# A helical minibinder against a HAD superfamily phosphatase

An aspartate in a loop near the target's N-terminus sat in the middle of this site, with aromatic, amide and basic binder side chains gathered around it. The target was a subfamily IIIA HAD superfamily phosphatase (TIGR01668) from the Terrabacteria group, possibly a single domain of it, and the binder had 80 residues in three helices. None of these binders was made or assayed, so all structures and binding effects are predictions.

Target sequence: MIDKFVPDKYFKSIYDINYKLLKTSGVKCLVFDIANTLMPESSTKPNKKVKDLFEDLKDMGFKIILISNNFKKNVESFKEELCVDSAYLSFKPFKFKYKKITKLFDFKDTEIACIGDQLLYDILGANRMNFTSILVNPISVDEYAVSKLNRKLENVIIKKITKKDLFKKGRYYE

Starting binder: SKEEEQEELMRKFREIMDKLFDEAEEDLKEGKDPSIILSKLRRAKKEFAKFFKKANPENKKAMIFVYKQYLKRFINKLRE

Predicted starting complex, target first:
């Protein structure tokens, strides 16, 4: 159970991920969380660096899906600006929505990688679906009132998986 | 080319891993004898070793990850 919070891969940012290895491993579809993964939580549109990365990823042949637990208007803006195939508003963790992704796009679970910054939502959701789970550091470190409960829960989980030598914050791996 | 051979090797590797683990997982869901399930897992290990020997360094890295992902998926289904 606690092992479902351990990411398969852990990088500093979306720009450090070894996308070539993912492709060689058979990953065809990338599912990105938006807030604190692509842009700070307050942002309503992607910057040039994200746009350039997504162009490179599309040129490599990846299908890209956005998932967000924010308001639908932000999801649509990112979808349009990044020219991606699909974007979904989701209140993580959502097994039904992830199952829809596998069926709608005819991808096997082994062909999907999910990238996000939160253990409770992004990593758990991906691991439950047997997708590749990739953790990145949150872009914004300003998580005072809104994230305090989530941070307490994640710290307890991090402590447990660190004690079991399954994970260490700041020790990145592919 | 050598690159085309390695790409085909990875494609075949992913196909055989997918087949063997899908079959083992279906056998598990159907409650078949553990020896049948273990036989398919042993075959998957043998196939991994055979493909691994032929793989270039980049593909060896990918094969290890792919095999780990299938084992993880199997273990998750075993716990269900």
């Amino acid at each position: 159970m606690i092992d479902k919070f351990v990411p398969d891969k852990y990088f500093k940012s979306i720009y450090d991920i070894n996308y070539k290895l993912l492709k060689t491993s058979g990953v065809k579809c990338l599912v990105f969380d938006i807030a604190n993964t692509l842009m700070p939580e307050s942002s309503t549109k992607p910057n040039k660096k994200v746009k350039d990365l997504f162009e490179d990823l599309k040129d490599m042949g990846f299908k890209i899906i956005l998932i967000s637990n924010n308001f639908k208007k932000n999801v649509e803006s990112f979808k349009e600006e990044l020219c991606v195939d699909s974007a979904y508003l989701s209140f993580k963790p959502f097994k039904f929505k992830y199952k829809k992704i596998t069926k709608l796009f005819d991808f096997k679970d082994t062909e999907i990688a999910c990238i996000g910054d939160q253990l409770l939502y992004d990593i758990l959701g991906a691991n439950r679906m047997n997708f590749t789970s990739i953790l990145v550091n949150p872009i914004s470190v300003d998580e005072y009132a809104v994230s305090k409960l989530n941070r307490k829960l994640e710290n307890v989980i991090i402590k447990k998986i660190t004690k079991k030598d399954l994970f260490k914050k700041g020790r990145y791996y592919e | 080319s050598k690159e085309e051979e390695q790409e085909e090797l990875m494609r075949k590797f992913r196909e055989i891993m997918d087949k063997l683990f899908d079959e083992a997982e279906e056998d598990l869901k159907e409650g078949k004898d553990p020896s049948i399930i273990l036989s398919k897992l042993r075959r998957a290990k043998k196939e991994f070793a055979k493909f691994f020997k032929k793989a270039n360094p980049e593909n060896k890295k990918a094969m290890i990850f792919v095999y780990k992902q299938y084992l993880k998926r199997f273990i998750n289904k075993l716990r269900e």

The binder's third helix made most of the contacts, running from the target's Lys20 and Thr24 past that aspartate, Asp8, to Asp3. Each variant was built from and compared with the reference, the best design up to that point.

## Around Asp8 and Lys20

The first variant combined K72T and N76Y, and its predicted affinity was far lower. Binder Lys72 had formed a salt bridge with target Asp8 and a hydrogen bond with Asn127, while binder Asn76 had hydrogen-bonded to Asn130. The variant could not be placed reliably, but threonine lacks lysine's charge and reach, and tyrosine may have been too bulky to replace asparagine.

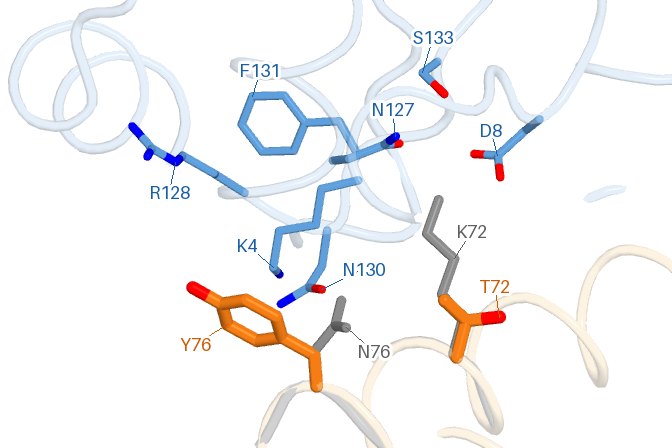
K72T and N76Y laid onto the earlier pose near target Asp8, Asn127 and Asn130, with old side chains gray, new ones orange and target residues blue. Only one of the repeated predictions is pictured each time, with dashes for its possible hydrogen bonds; a bond that most other predictions lack is treated as absent in the text.

E58I with F65Y ranked lower. Binder Glu58 had paired with target Lys20, and binder Phe65 had rested against Asp8, Lys9 and Thr132. Isoleucine cannot form that salt bridge, and the added hydroxyl may have crowded the ring's site, although the uncertain pose left both ideas untested.

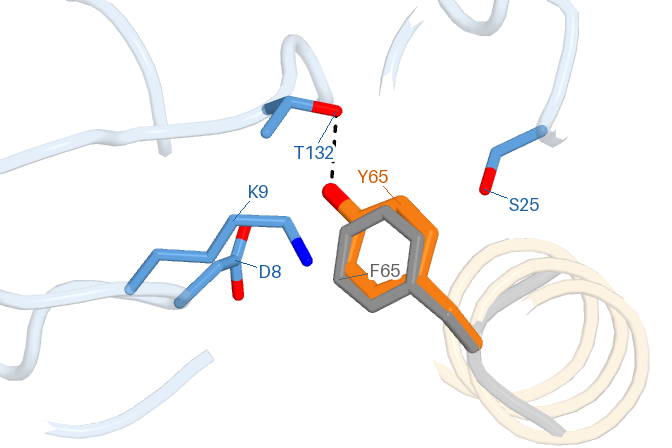
F65Y beside target Asp8, Lys9, Ser25 and Thr132.

F65Q with K77T was computed to be strongly unfavorable. Binder Lys77 had no steady contact with the target, so suspicion fell on the loss of Phe65's broad, nonpolar face. No dependable pose emerged to confirm this.

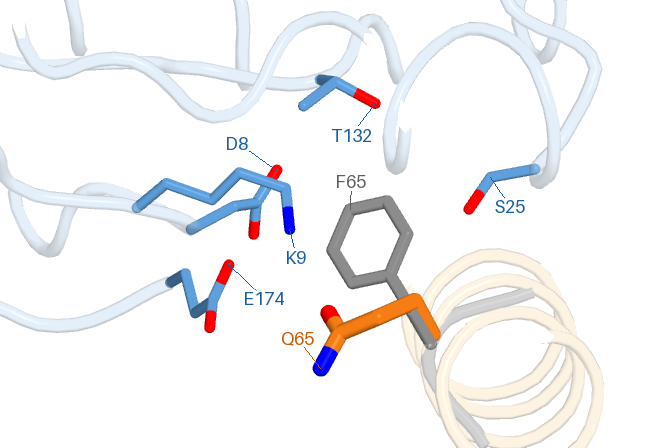
F65Q laid onto the earlier pose, near target Asp8, Lys9 and Thr132.

The variant carrying E58D and Y70F was expected to be a weaker binder, and its placement was also doubtful. Aspartate kept the charge but shortened the reach toward target Lys20; phenylalanine removed the hydroxyl from a ring that had lain against target Thr110. Either could have been responsible.

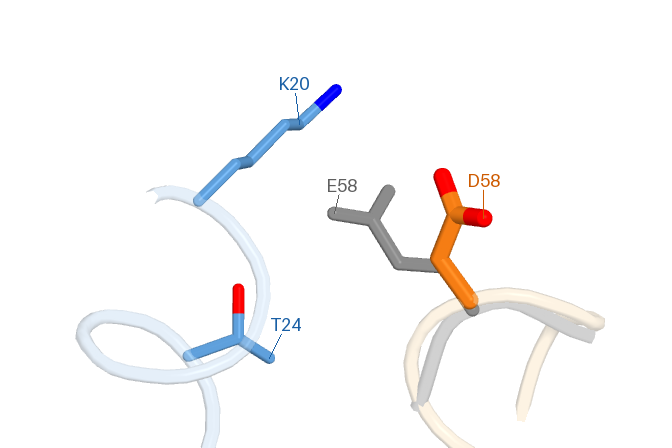
E58D near target Lys20 and Thr24.

With E58Y and K72Y, predicted affinity fell sharply. The model settled on no convincing arrangement, but neutral rings had replaced the binder's charged partners for both Lys20 and Asp8, a plausible cause.

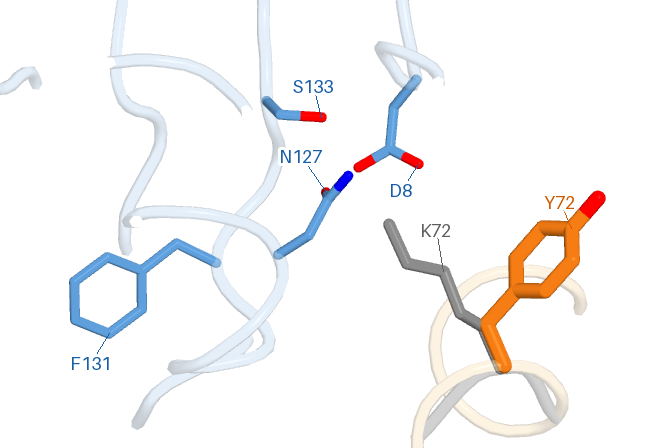
K72Y laid onto the earlier pose, near target Asp8, Asn127 and Phe131.

K29E with E58Q ranked higher and became the reference. Binder Gln58 gave up the salt bridge and only grazed target Lys20 and Leu21, while position 29 had no steady contact before or after. The contacts did not explain the gain, though they suggested that this bridge was dispensable.

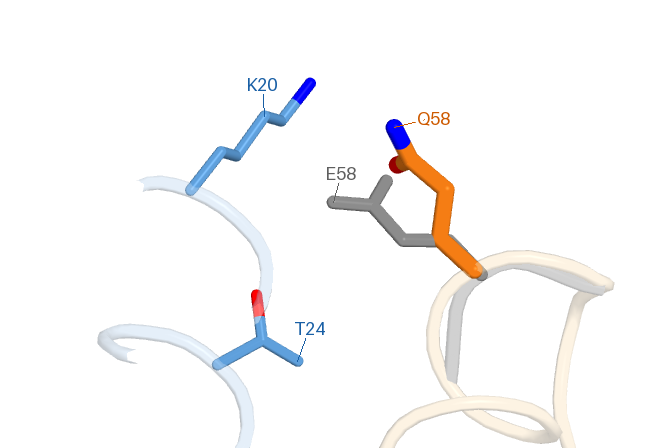
E58Q near target Lys20 and Thr24.

## Asp3 and the Lys20–Ser25 helix

K46R, F74V and I75K together were computed to be strongly favorable, and all were carried forward. None of the original side chains had held a steady contact, nor did the new Arg46 or Val74, but binder Lys75 formed a salt bridge with target Asp3. Extra positive charge beside that acid was a reasonable explanation, though effects of the other edits on the binder's fold could not be excluded.

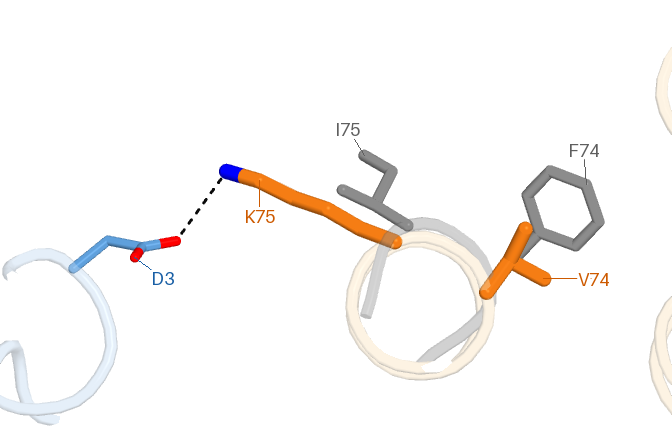
I75K and F74V with target Asp3.

Predicted affinity rose again with D18A and Q58E, which gave the next reference. Binder Glu58 recovered its salt bridge with target Lys20, while Ala18 lost the bridge that Asp18 had made with target Lys108. One ion pair was traded for another, and the benefit could not be assigned to either edit.

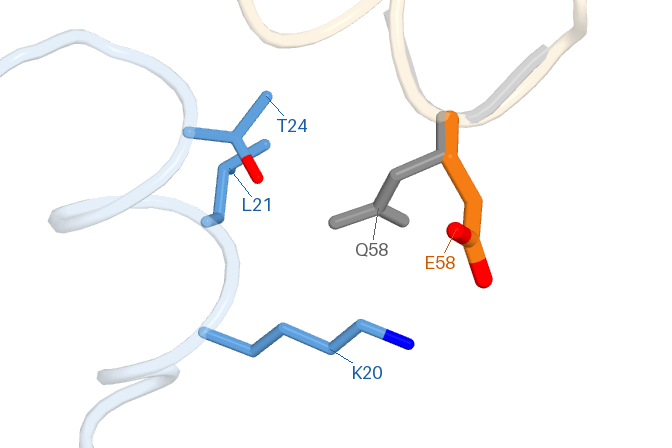
Q58E near target Lys20, Leu21 and Thr24.

E58A with A62S ranked far lower. Binder Ala58 lost the Lys20 bridge and merely brushed Leu21. Binder Ser62 kept alanine's packing against target Thr24 and Ser25 and added a hydrogen bond to Thr24, and binder Lys72 gained one to the Phe131 backbone. Since glutamine at 58 had been tolerated without the bridge, the cost may have come from shortening that side chain or from confining a hydroxyl at 62.

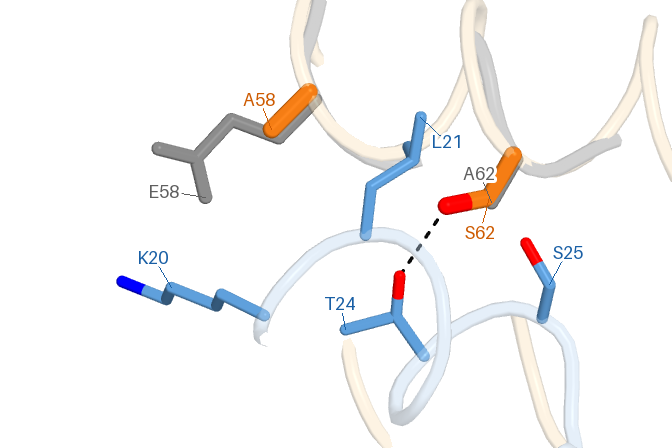
A62S and E58A beside target Lys20, Leu21, Thr24 and Ser25.

## The acidic patches at Asp8, Asp109 and Asp3

Q69H with R73Q was expected to bind much more weakly. Binder Gln69 had hydrogen-bonded to target Asp8, whereas histidine bonded to the Asn130 backbone. Binder Gln73 still leaned on Asn130 but lost arginine's salt bridge with Asp109, and binder Phe65 exchanged its Asp8 contact for Ser25. Loosening the hold on both aspartates probably accounted for the drop.

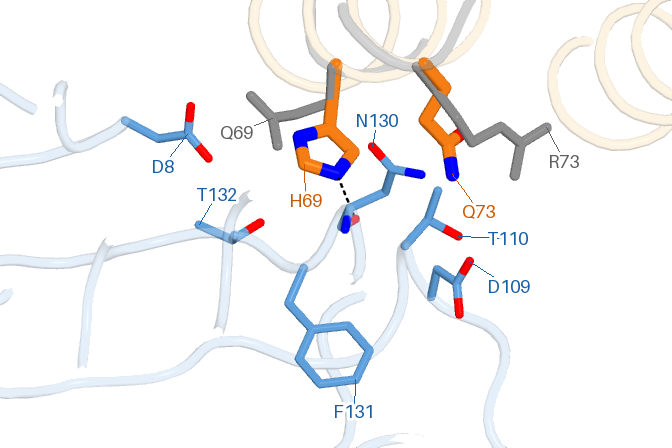
Q69H and R73Q among target Asp8, Asp109, Thr110 and Asn130.

E5R with R79E gave a far lower predicted affinity. Binder position 5 stayed clear of the target. Binder Arg79 had paired with target Asp3; glutamate put a like charge beside it, and a new salt bridge with target Lys4 apparently did not compensate.

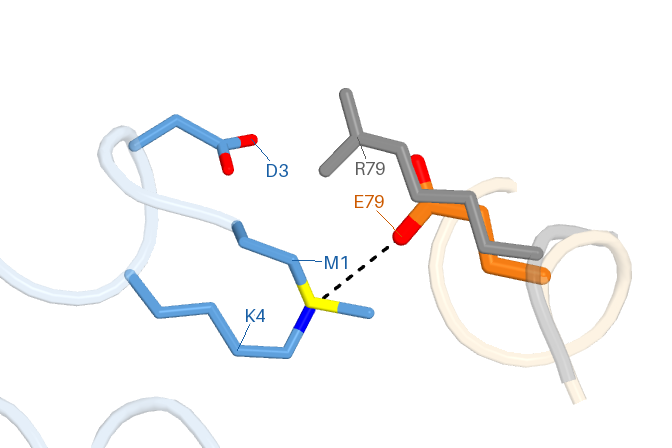
R79E near target Met1, Asp3 and Lys4.

The combination of K61F and Q69Y was computed to be highly unfavorable. Binder Lys61, initially paired with target Glu174, only skimmed Leu21 in this reference, so losing Gln69's hydrogen bond to Asp8 seemed the likelier cause. The pose was too uncertain to show where either ring went.

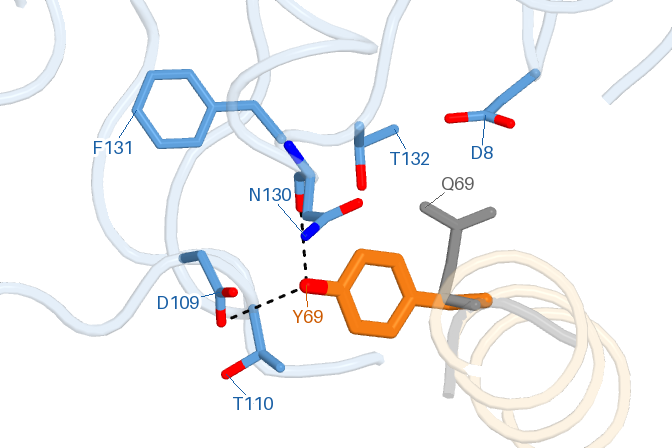
Q69Y near target Asp8, Asp109, Asn130 and Thr132.

L38M with R79E ranked far below the reference. Binder position 38 made no steady contact, and Glu79 again paired with target Lys4 while sitting close to Asp3. Binder Asn76 picked up a hydrogen bond to the Asn127 backbone, evidently not enough to offset the change.

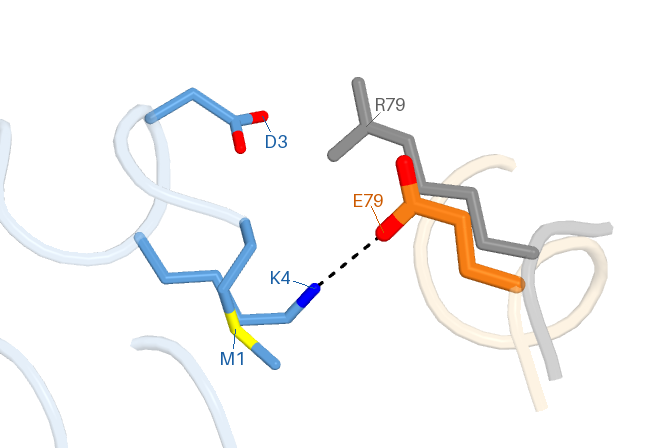
R79E beside target Met1, Asp3 and Lys4.

A49K, K54R and R79E made what was expected to be a much weaker binder. Binder positions 49 and 54 did not engage the target, and Glu79 repeated its contacts. R79E was never tried alone, but the same result with different companions pointed strongly to the charge reversal beside Asp3.

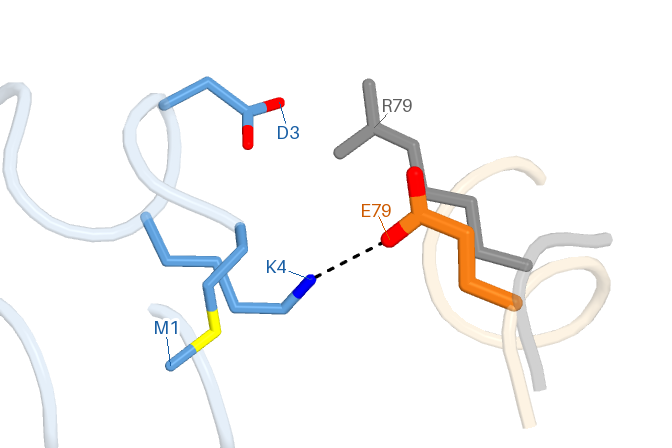
R79E with target Asp3, Lys4 and Met1.

## The binder's first and second helices

For I16T with D22N, predicted affinity was lower. Neither binder position had a steady target contact before or after, so the interface offered no explanation. Threonine and asparagine are both modest helix formers and may have unsettled the first helix.

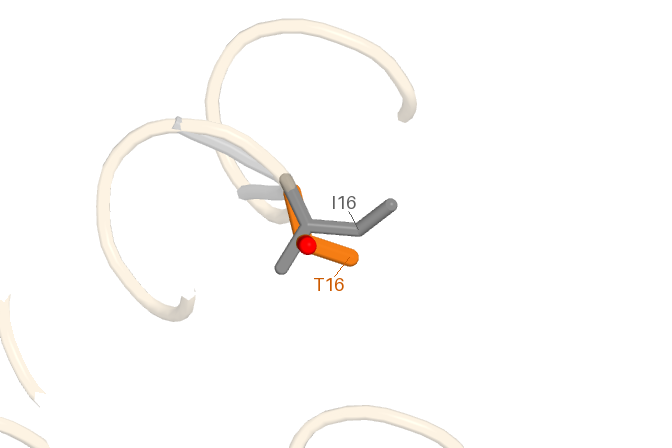
I16T, with no target residue close enough to draw.

E23Q with R42A ranked about level with the reference, which was retained. Both edits removed binder charges that had no steady partner on the target, consistent with the neutral result.

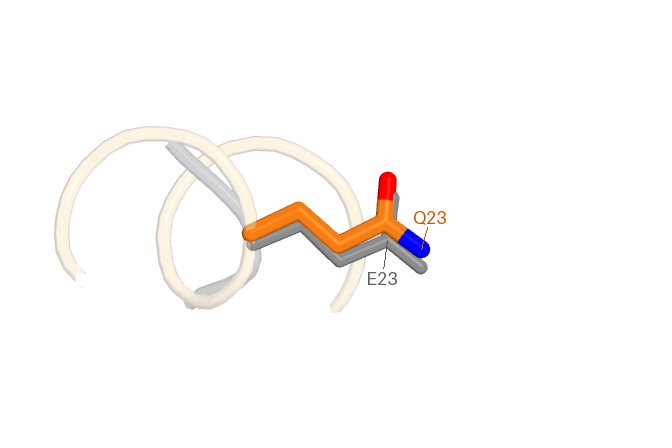
E23Q, with no target residue near enough to appear.

## The interface as a whole

The best design was the reference reached with D18A and Q58E. It differed from the start by D18A, K29E, K46R, F74V and I75K, ranked far higher, and had a confidently predicted interface.

Final binder: SKEEEQEELMRKFREIMAKLFDEAEEDLEEGKDPSIILSKLRRAKREFAKFFKKANPENKKAMIFVYKQYLKRVKNKLRE

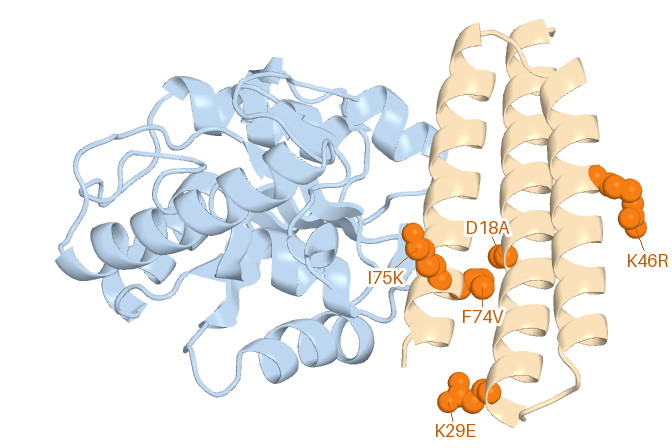
The final complex, with the target pale blue, the binder pale orange and side chains that differ from the start as orange spheres.

The predictions favored long basic side chains facing the target's aspartates: binder Lys72 at Asp8, Arg73 at Asp109 and Arg79 at Asp3. Lys75 arrived with the largest gain, but its bridge to Asp3 was not among the final model's contacts, so its role remained uncertain. Binder amides Gln69 and Asn76 supplied hydrogen bonds to Asp8 and Asn130.

For packing, the favored design kept binder Phe65 against Asp8, Lys9 and Thr132, Tyr70 on Thr110, and the small nonpolar Ala62 and Val66 against the Thr24–Ser25 stretch. Binder Met10 and Arg14, never edited, also held Thr24. Position 58 accepted a long polar side chain, glutamate or glutamine, near Lys20.

The predictions argued most clearly against an acid at binder position 79. They also disfavored variants that removed the charge at 72 or 73, put rings at 69 or 76, replaced Phe65 or placed serine at 62, though each of those changes came with another edit.